# Designing a minibinder for a Brevundimonas BLUF domain

The target is a BLUF domain-containing protein from Brevundimonas.

Target sequence: MIRIAYRSKATRPELAVAALADIIAVSDQLNRRDGLSGGLLVSRGRFFQVLEGEAVDVDRALSRIGKDPRHKDVDVVFRSAVTRRLFRDWAVVAAQVTPDVAPEIDAAIDACDHAPVMAVERLRLLIERQRC

Starting binder sequence: MKRALTDVEKEMLLIIVLHRIKQLRRRVRRENLSEEEKRRLRRKKYRKARRSLRRNGLDDRRELKRVFRRVQKHRPFRGFSFDEFWRDVFEGD

The two are predicted to dock like this:
Amino acid sequence: MIRIAYRSKATRPELAVAALADIIAVSDQLNRRDGLSGGLLVSRGRFFQVLEGEAVDVDRALSRIGKDPRHKDVDVVFRSAVTRRLFRDWAVVAAQVTPDVAPEIDAAIDACDHAPVMAVERLRLLIERQRC
Amino acid sequence: MKRALTDVEKEMLLIIVLHRIKQLRRRVRRENLSEEEKRRLRRKKYRKARRSLRRNGLDDRRELKRVFRRVQKHRPFRGFSFDEFWRDVFEGD
């Protein structure tokens, strides 16, 4: 199986909610059907997502996400073959509604291009701290 | 006192809250949990949702219903009942 991480942003600020809802719809469906796991960080219309699972399923998910006109500049910053999952399910952490960790979310999104492995680990830790 | 959320921020907050409730419902259905474990998880999640909504000024029924109807237009959230959600979050034990 593989793990990928990608970043993107809402095409316009007013589309950030619709973009988030569509990412949730795709990712939640694929988690239920195909056993995808991972998580999403969102801050001020910027998105950073990790997906884990079988390569065909992950690549299909990324293709569907990349076709959504509500977000743009989709850039895969990490792709690796893996033998173990870092994530049990699929979860979202948003800066606007978790102000205590907003700087940490922003730092992970800012660093994802040059330190993608670190950004993935930061997302995992943020999900654990926000566990439902 | 915290700053007032914009309409976009209110919708994002509610999307996240509803997604977490959906995951809770799935977990309770999927896992072989005792009735006490189910009750504890529901109470924990609804209290957390209530605190988050109150902290951000979404504890007025009319205003929350307005935001909820906008969020319901998105497919993942169409199946939620506002009246059930309100009872579970604000009128629970």
């Amino acid at each position: 199986m593989i793990r990928i991480a990608y970043r993107s942003k809402a095409t316009r600020p007013e589309l950030a909610v619709a973009a988030l809802a569509d990412i949730i719809a795709v990712s939640d469906q694929l988690n239920r059907r195909d056993g995808l796991s991972g998580g999403l960080l969102v801050s001020r219309g910027r998105f950073f997502q990790v997906l884990e699972g079988e390569a065909v399923d992950v690549d299909r998910a990324l293709s569907r996400i990349g076709k959504d006109p509500r977000h743009k500049d989709v850039d895969v910053v990490f792709r690796s073959a893996v033998t173990r999952r870092l994530f049990r399910d699929w979860a979202v952490v948003a800066a606007q509604v978790t102000p205590d960790v907003a700087p940490e979310i922003d730092a992970a999104i800012d660093a994802c291009d040059h330190a993608p492995v670190m950004a993935v680990e930061r997302l995992r830790l943020l999900i654990e701290r926000q566990r439902c | 006192m915290k700053r007032a959320l914009t309409d976009v921020e209110k919708e994002m907050l509610l999307i996240i809250v509803l997604h977490r409730i959906k995951q809770l419902r799935r977990r309770v259905r999927r896992e072989n949990l005792s009735e006490e474990e189910k009750r504890r998880l529901r109470r924990k999640k609804y209290r957390k949702a209530r605190r988050s909504l109150r902290r951000n000024g979404l504890d007025d029924r009319r205003e929350l219903k307005r935001v909820f109807r906008r969020v319901q237009k998105h497919r993942p959230f169409r199946g939620f009942s506002f009246d059930e959600f309100w009872r579970d979050v604000f009128e629970g034990d």

All structures and outcomes here come from computation, so every comparison reflects a predicted score and no affinity has been measured.

## Helix 2 and the binder's loop

What does K44R do to the starting binder? K44, in the binder's helix 2, has no lasting contact with the target. Predicted binding is stronger, and this mutant becomes the parent, the best design so far and the basis for further edits. R44 only grazes target R131, which hardly explains the gain.

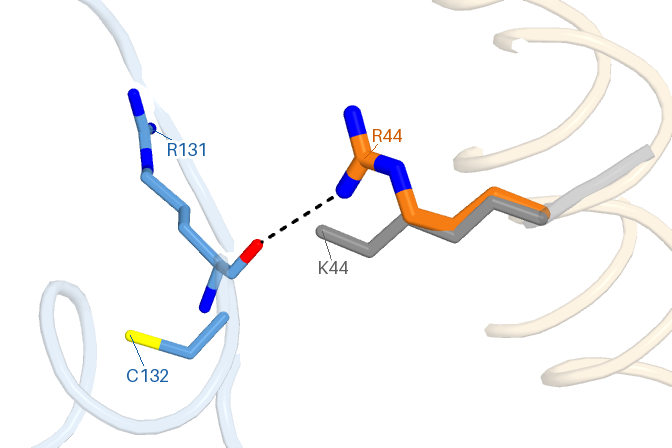
K44R beside target R131 and C132, with the old side chain gray, the new one orange and target residues blue. Here and below, any dashes link polar atoms that lie close in one sampled model; the text goes by what most predictions agree on, which may be fewer bonds.

How does S52Y/R55F/H74I compare? In helix 2, S52 brushes target V97, and R55 brushes V97 and P99; the binder's loop residue H74 rests on target V17, A18 and A21. The mutant is a poorer predicted binder and is dropped. Y52 stays marginal, F55 lies against P99, and I74 keeps only A21. Reduced coverage of that small nonpolar patch may contribute, though the edits cannot be separated.

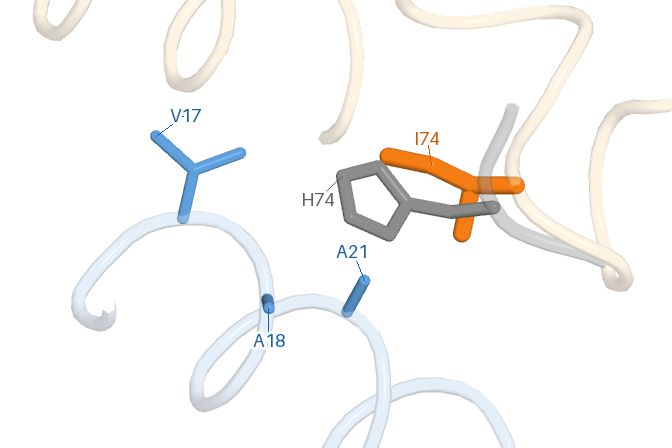
H74I with target V17, A18 and A21.

What happens with K48N? Binder K48 hydrogen-bonds to the backbone of target Q130, R131 and C132. Predicted binding is essentially unchanged, so the parent stays. N48 makes no persistent contact, suggesting that these bonds to the target's tail are worth little.

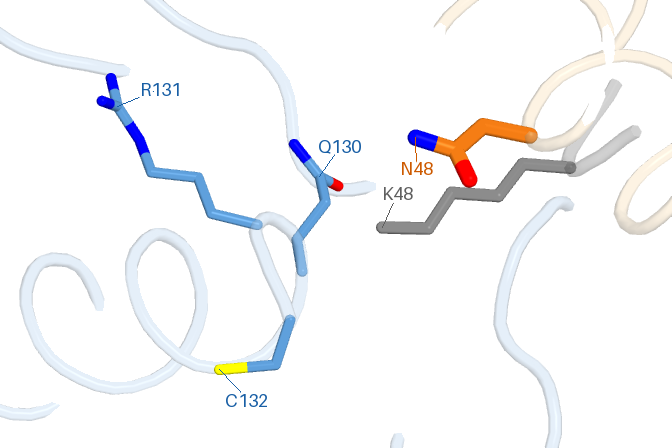
K48N near target Q130, R131 and C132.

## Helix 1 and its neighbors

What follows from R20H/R26L/P76I? In helix 1, R20 hydrogen-bonds to target Q130 and the V92 backbone, while R26 forms a salt bridge with target D28 and lies against the like-charged R32. Loop residue P76 touches target A25. The result is a predicted loss, and the parent is kept. H20 only skims V92, L26 retains just R32, and I76 adds I24. The lost polar bonds may outweigh that added packing, even though binder K22 now pairs with D28.

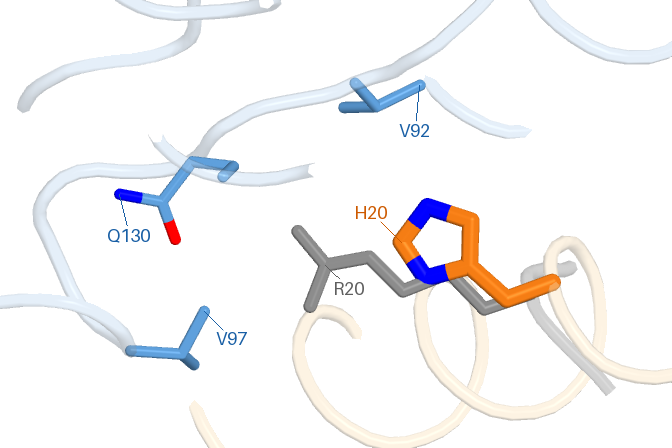
R20H with target V92, V97 and Q130.

And E11K/I16V/P76Y? Binder E11 touches target V17, I16 sits against L20, V92 and V97, and P76 meets A25. Predicted binding is much stronger, and all three edits pass into the new parent. K11 keeps V17, while V16 gives up L20. Y76 spreads over I24, A25 and D28 and hydrogen-bonds to D28. A ring that covers nonpolar surface while offering a hydroxyl to an acid is a plausible source of the gain, but no edit is isolated.

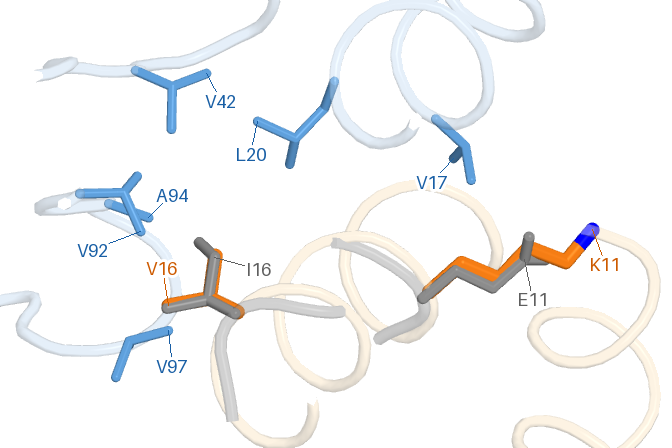
I16V and E11K among target V17, L20, V42, V92, A94 and V97.

Where does H19N/K48N/R87E lead? Binder H19 nestles against target I24, D28 and W90, K48 bonds to the backbone of the target's tail, and R87 in helix 4 has no regular partner. Predicted binding is reduced, and the edits are discarded. The binder shifts: N19 keeps I24 and bonds to the V92 backbone but leaves D28 and W90. N48 still reaches the tail, and E87 makes no contact. Since K48N was neutral in an earlier parent, losing the histidine ring is a reasonable suspect.

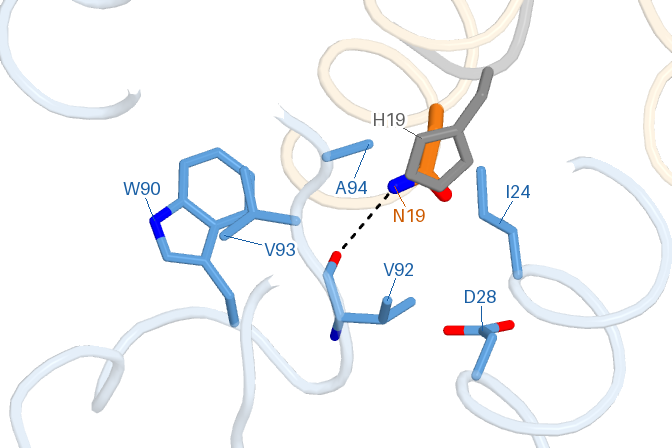
H19N with target I24, D28, W90 and V92.

What is the effect of M12D? Binder M12 lies against target A16, V17 and L20. The predicted loss is large, so methionine stays. D12 holds only L20, and the binder moves, separating its L13 from target V97 and its V16 from V92. A short, charged side chain probably pays heavily for shedding water in this nonpolar site.

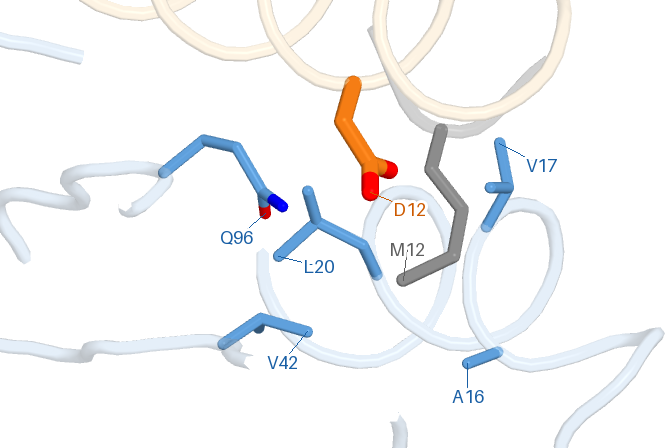
M12D with target A16, V17 and L20.

How does V8W/M12V/R26H fare? Binder V8 touches target V17, M12 covers A16, V17 and L20, and R26 pairs with D28 beside R32. This mutant is inferior by the score and is set aside. W8 adds Q96, but V12 reaches only L20, and H26 trades the salt bridge for a hydrogen bond to R32. Valine may be too short to replace methionine, although the other edits could share the cost.

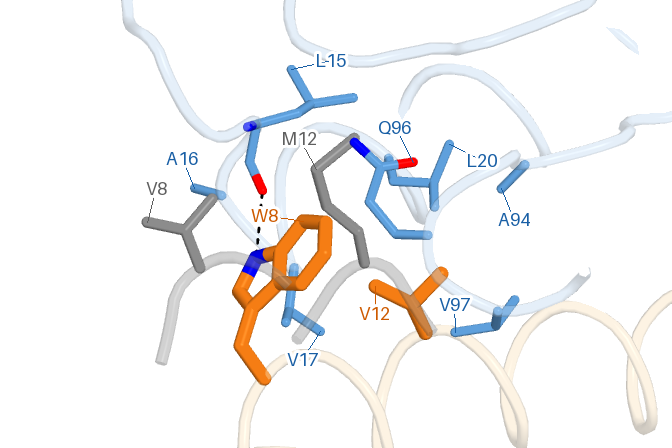
M12V and V8W near target A16, V17, L20 and Q96.

What about K11V/H19W/R20T? Binder K11 rests on target V17, H19 contacts I24, D28 and W90, and R20 bonds to the V92 backbone. Predicted binding is far weaker, and the parent stands. V11 keeps V17. W19 touches I24, W90, A91 and V92 but not D28, T20 loses contact, and binder Q23 loses its bond to the W90 backbone. Extra nonpolar bulk seems a poor exchange for hydrogen bonds along this stretch.

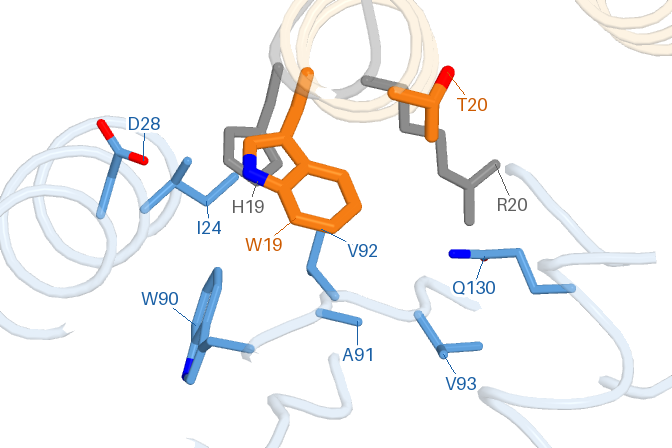
H19W and R20T with target I24, D28, W90, A91 and V92.

## The loop and the rim of the interface

What does K11Q/S52Q/H74Y bring? Binder K11 touches target V17, S52 grazes V97, and H74 now sits on A21 with a hydrogen bond to D22. Predicted binding is improved, making this mutant the parent. Q11 keeps V17, Q52 makes no sustained contact, and Y74 covers V17, A18 and A21 without the D22 bond. A broader ring may suit the flat surface that alanines leave on a helix, though the gain belongs to the set of edits.

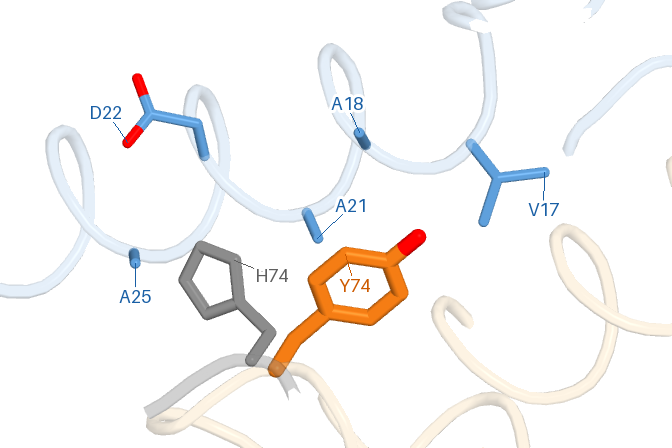
H74Y with target V17, A18, A21 and D22.

How does Q52M/N56D/Y74W turn out? Binder Q52 has no stable contact, N56 brushes target V97, and Y74 covers V17, A18 and A21. Predicted binding is weaker, and none of the edits is kept. W74 covers the same patch, while M52 and D56 only skim the target around V97. Binder R20 loses its bond to the V92 backbone, which may matter, but the contacts single out no edit.

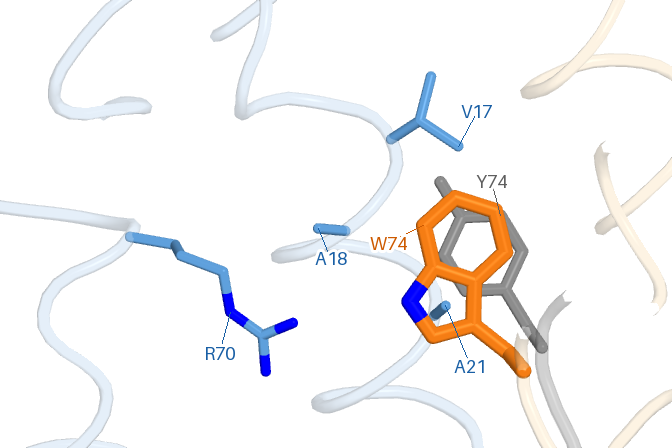
Y74W with target V17, A18 and A21.

What comes of L5N? L5, just before the binder's helix 1, does not consistently touch the target. Predicted binding is about the same, and the parent remains. N5 is equally unengaged, which probably explains the tolerance, although binder M12 picks up target R44.

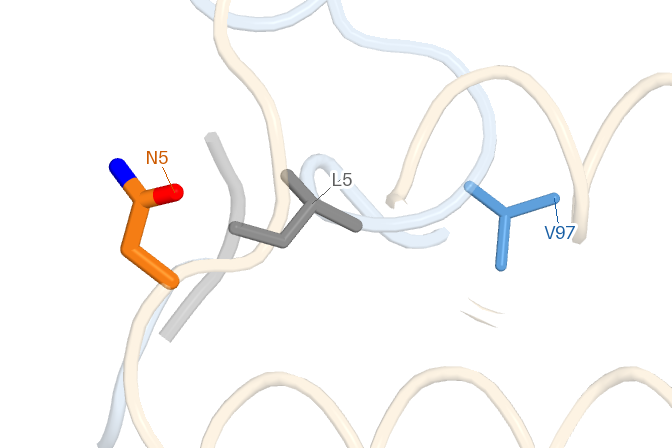
L5N with target V97.

And N56R? Binder N56 makes only glancing contact with target V97. There is no clear predicted gain or loss, so the edit is not adopted. R56 bonds to the Q96 backbone and leans on P99, while binder R20 loses its bond to Q130. These changes may cancel, or bonds at the exposed rim may simply count for little.

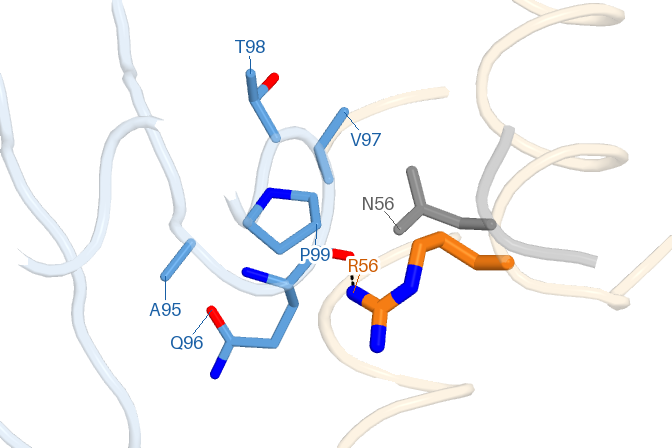
N56R beside target Q96, V97 and P99.

## Helix 1 and the loop along the target's helix

What does M12F do? In this parent, binder M12 still contacts target A16, V17 and L20. The mutant is a much poorer predicted binder, and methionine is retained. F12 touches the same residues, and binder R20 loses its Q130 bond, so the contacts hardly account for the size of the drop. A rigid ring may fit badly where flexible methionine can adapt.

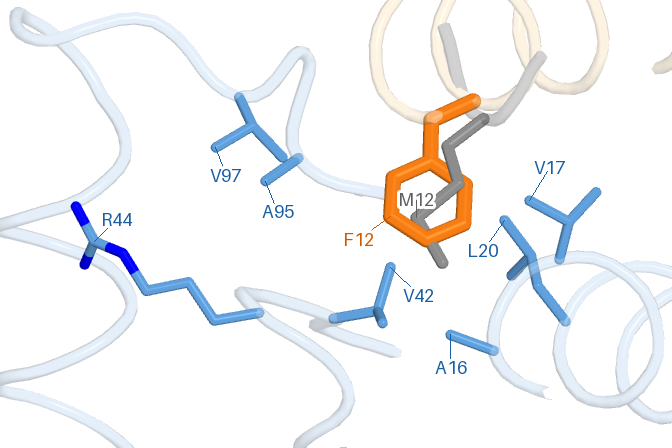
M12F with target A16, V17, L20 and V42.

How does H19K/K48L/Y74F compare? Binder H19 meets target I24, D28 and W90, K48 bonds to the Q130 backbone, and Y74 lies over V17, A18 and A21. Predicted binding is reduced, leaving the parent in place. K19 touches I24, W90 and V92 and bonds to the W90 backbone, but misses D28. L48 makes no contact, F74 keeps the patch, and binder R20 loses its V92 bond. Disturbance around position 19 is one possible cause, though the missing tyrosine hydroxyl cannot be excluded.

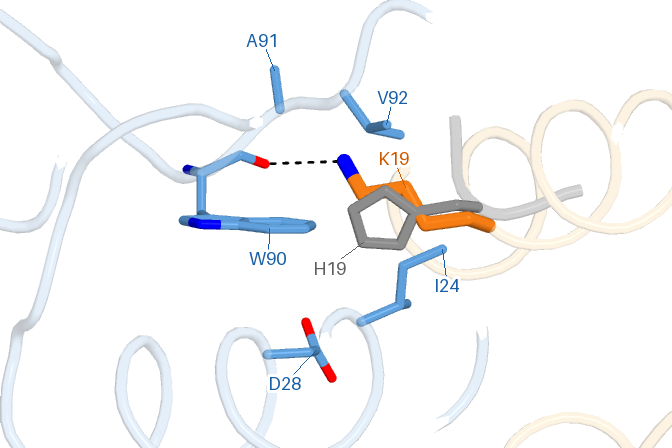
H19K with target I24, D28, W90 and V92.

What happens with Y76R? Binder Y76 lies across target I24, A25 and D28 and hydrogen-bonds to D28. The outcome is a predicted loss, so tyrosine stays. R76 touches the same residues and forms a salt bridge with D28, but brings its positive charge near target R32. Binder F77 also loses target A21. Repulsion and poorer packing probably outweigh the new ion pair.

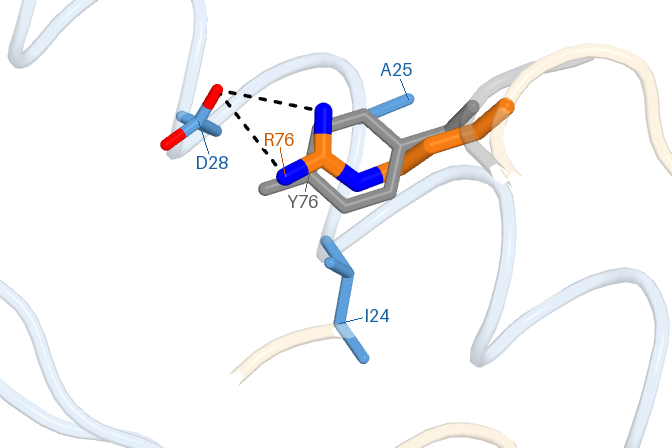
Y76R with target I24, A25 and D28.

What is the effect of H19D/R20H/Y74L? Binder H19 contacts target I24, D28 and W90, R20 bonds to Q130 and the V92 backbone, and Y74 covers V17, A18 and A21. The mutant is inferior by the score and is not carried forward. H20 preserves the arginine's contacts, but D19 keeps only I24, and L74 merely grazes V17 and A21. Binder Q23 switches its bond from the W90 backbone to D28. Thinner packing at 19 and 74, plus an acid placed near target D28, may explain the loss.

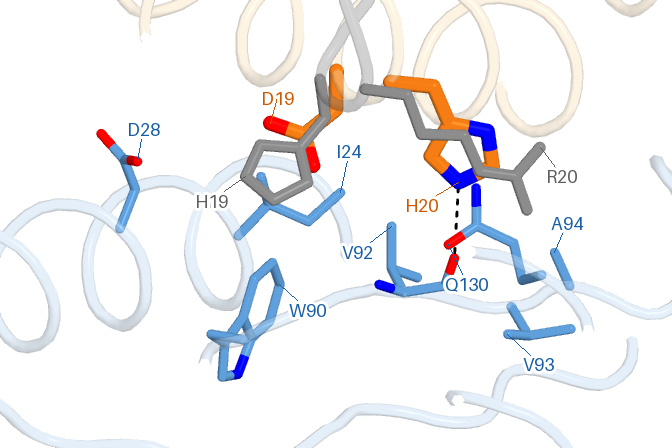
R20H and H19D with target I24, D28, W90, V92 and Q130.

Where does E9L/M12V/R26H lead? Binder E9 brushes target Q96, M12 contacts A16, V17 and L20, and R26 pairs with D28 next to R32. Predicted binding is much weaker, and the parent is kept. L9 settles against Q96, but V12 retains only L20 and H26 only R32. Binder V8 also loses target V17, and R20 its V92 bond. M12V and R26H appeared together in an earlier predicted loss, so either or both may be responsible.

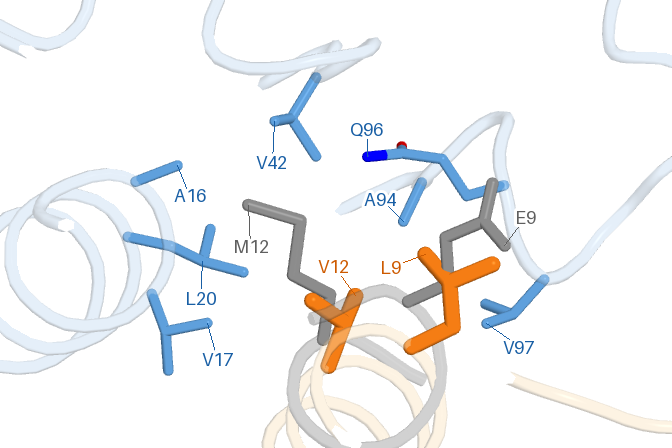
M12V and E9L near target A16, V17, L20 and Q96.

## What this target wants from a binder

The best design overall comes from the K11Q/S52Q/H74Y mutant and differs from the start by E11Q/I16V/K44R/S52Q/H74Y/P76Y. Its predicted binding is far stronger than the starting binder's, and its interface is modelled with confidence.

Final binder sequence: MKRALTDVEKQMLLIVVLHRIKQLRRRVRRENLSEEEKRRLRRRKYRKARRQLRRNGLDDRRELKRVFRRVQKYRYFRGFSFDEFWRDVFEGD

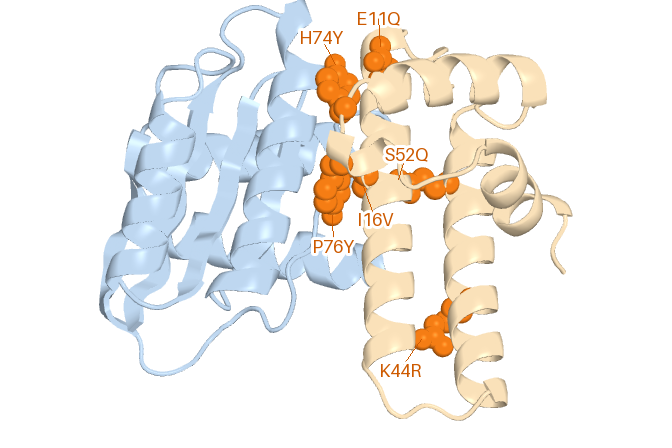
The final complex, with the target pale blue, the binder pale orange and side chains that differ from the start as orange spheres.

The predictions favor a nonpolar face on the binder's helix 1, with V8, M12, L13, I15 and V16 covering target A16, V17, L20, V92 and V97. Position 12 gives the clearest lesson: it favors long, flexible methionine, and aspartate or phenylalanine alone causes a large predicted loss.

Farther along, the favored side chains are polar: H19 against target I24, D28 and W90, R20 and Q23 bonding to the V92 and W90 backbone, and R26 pairing with D28. Every mutant altering binder position 19, 20 or 26 is a poorer predicted binder, though each carries other edits too.

In the binder's loop, the predictions favor tyrosine at 74, over target V17, A18 and A21, and at 76, over I24 and A25 with a hydrogen bond to D28. Only at 76 is tyrosine tested by a single edit. Arginine is favored over lysine at binder position 44 for unclear reasons, while the single edits at 5, 48 and 56 make little difference.

The predictions argue against a charge or rigid ring at binder position 12, arginine at 76 near target R32, and giving up the polar contacts of helix 1 for extra nonpolar packing.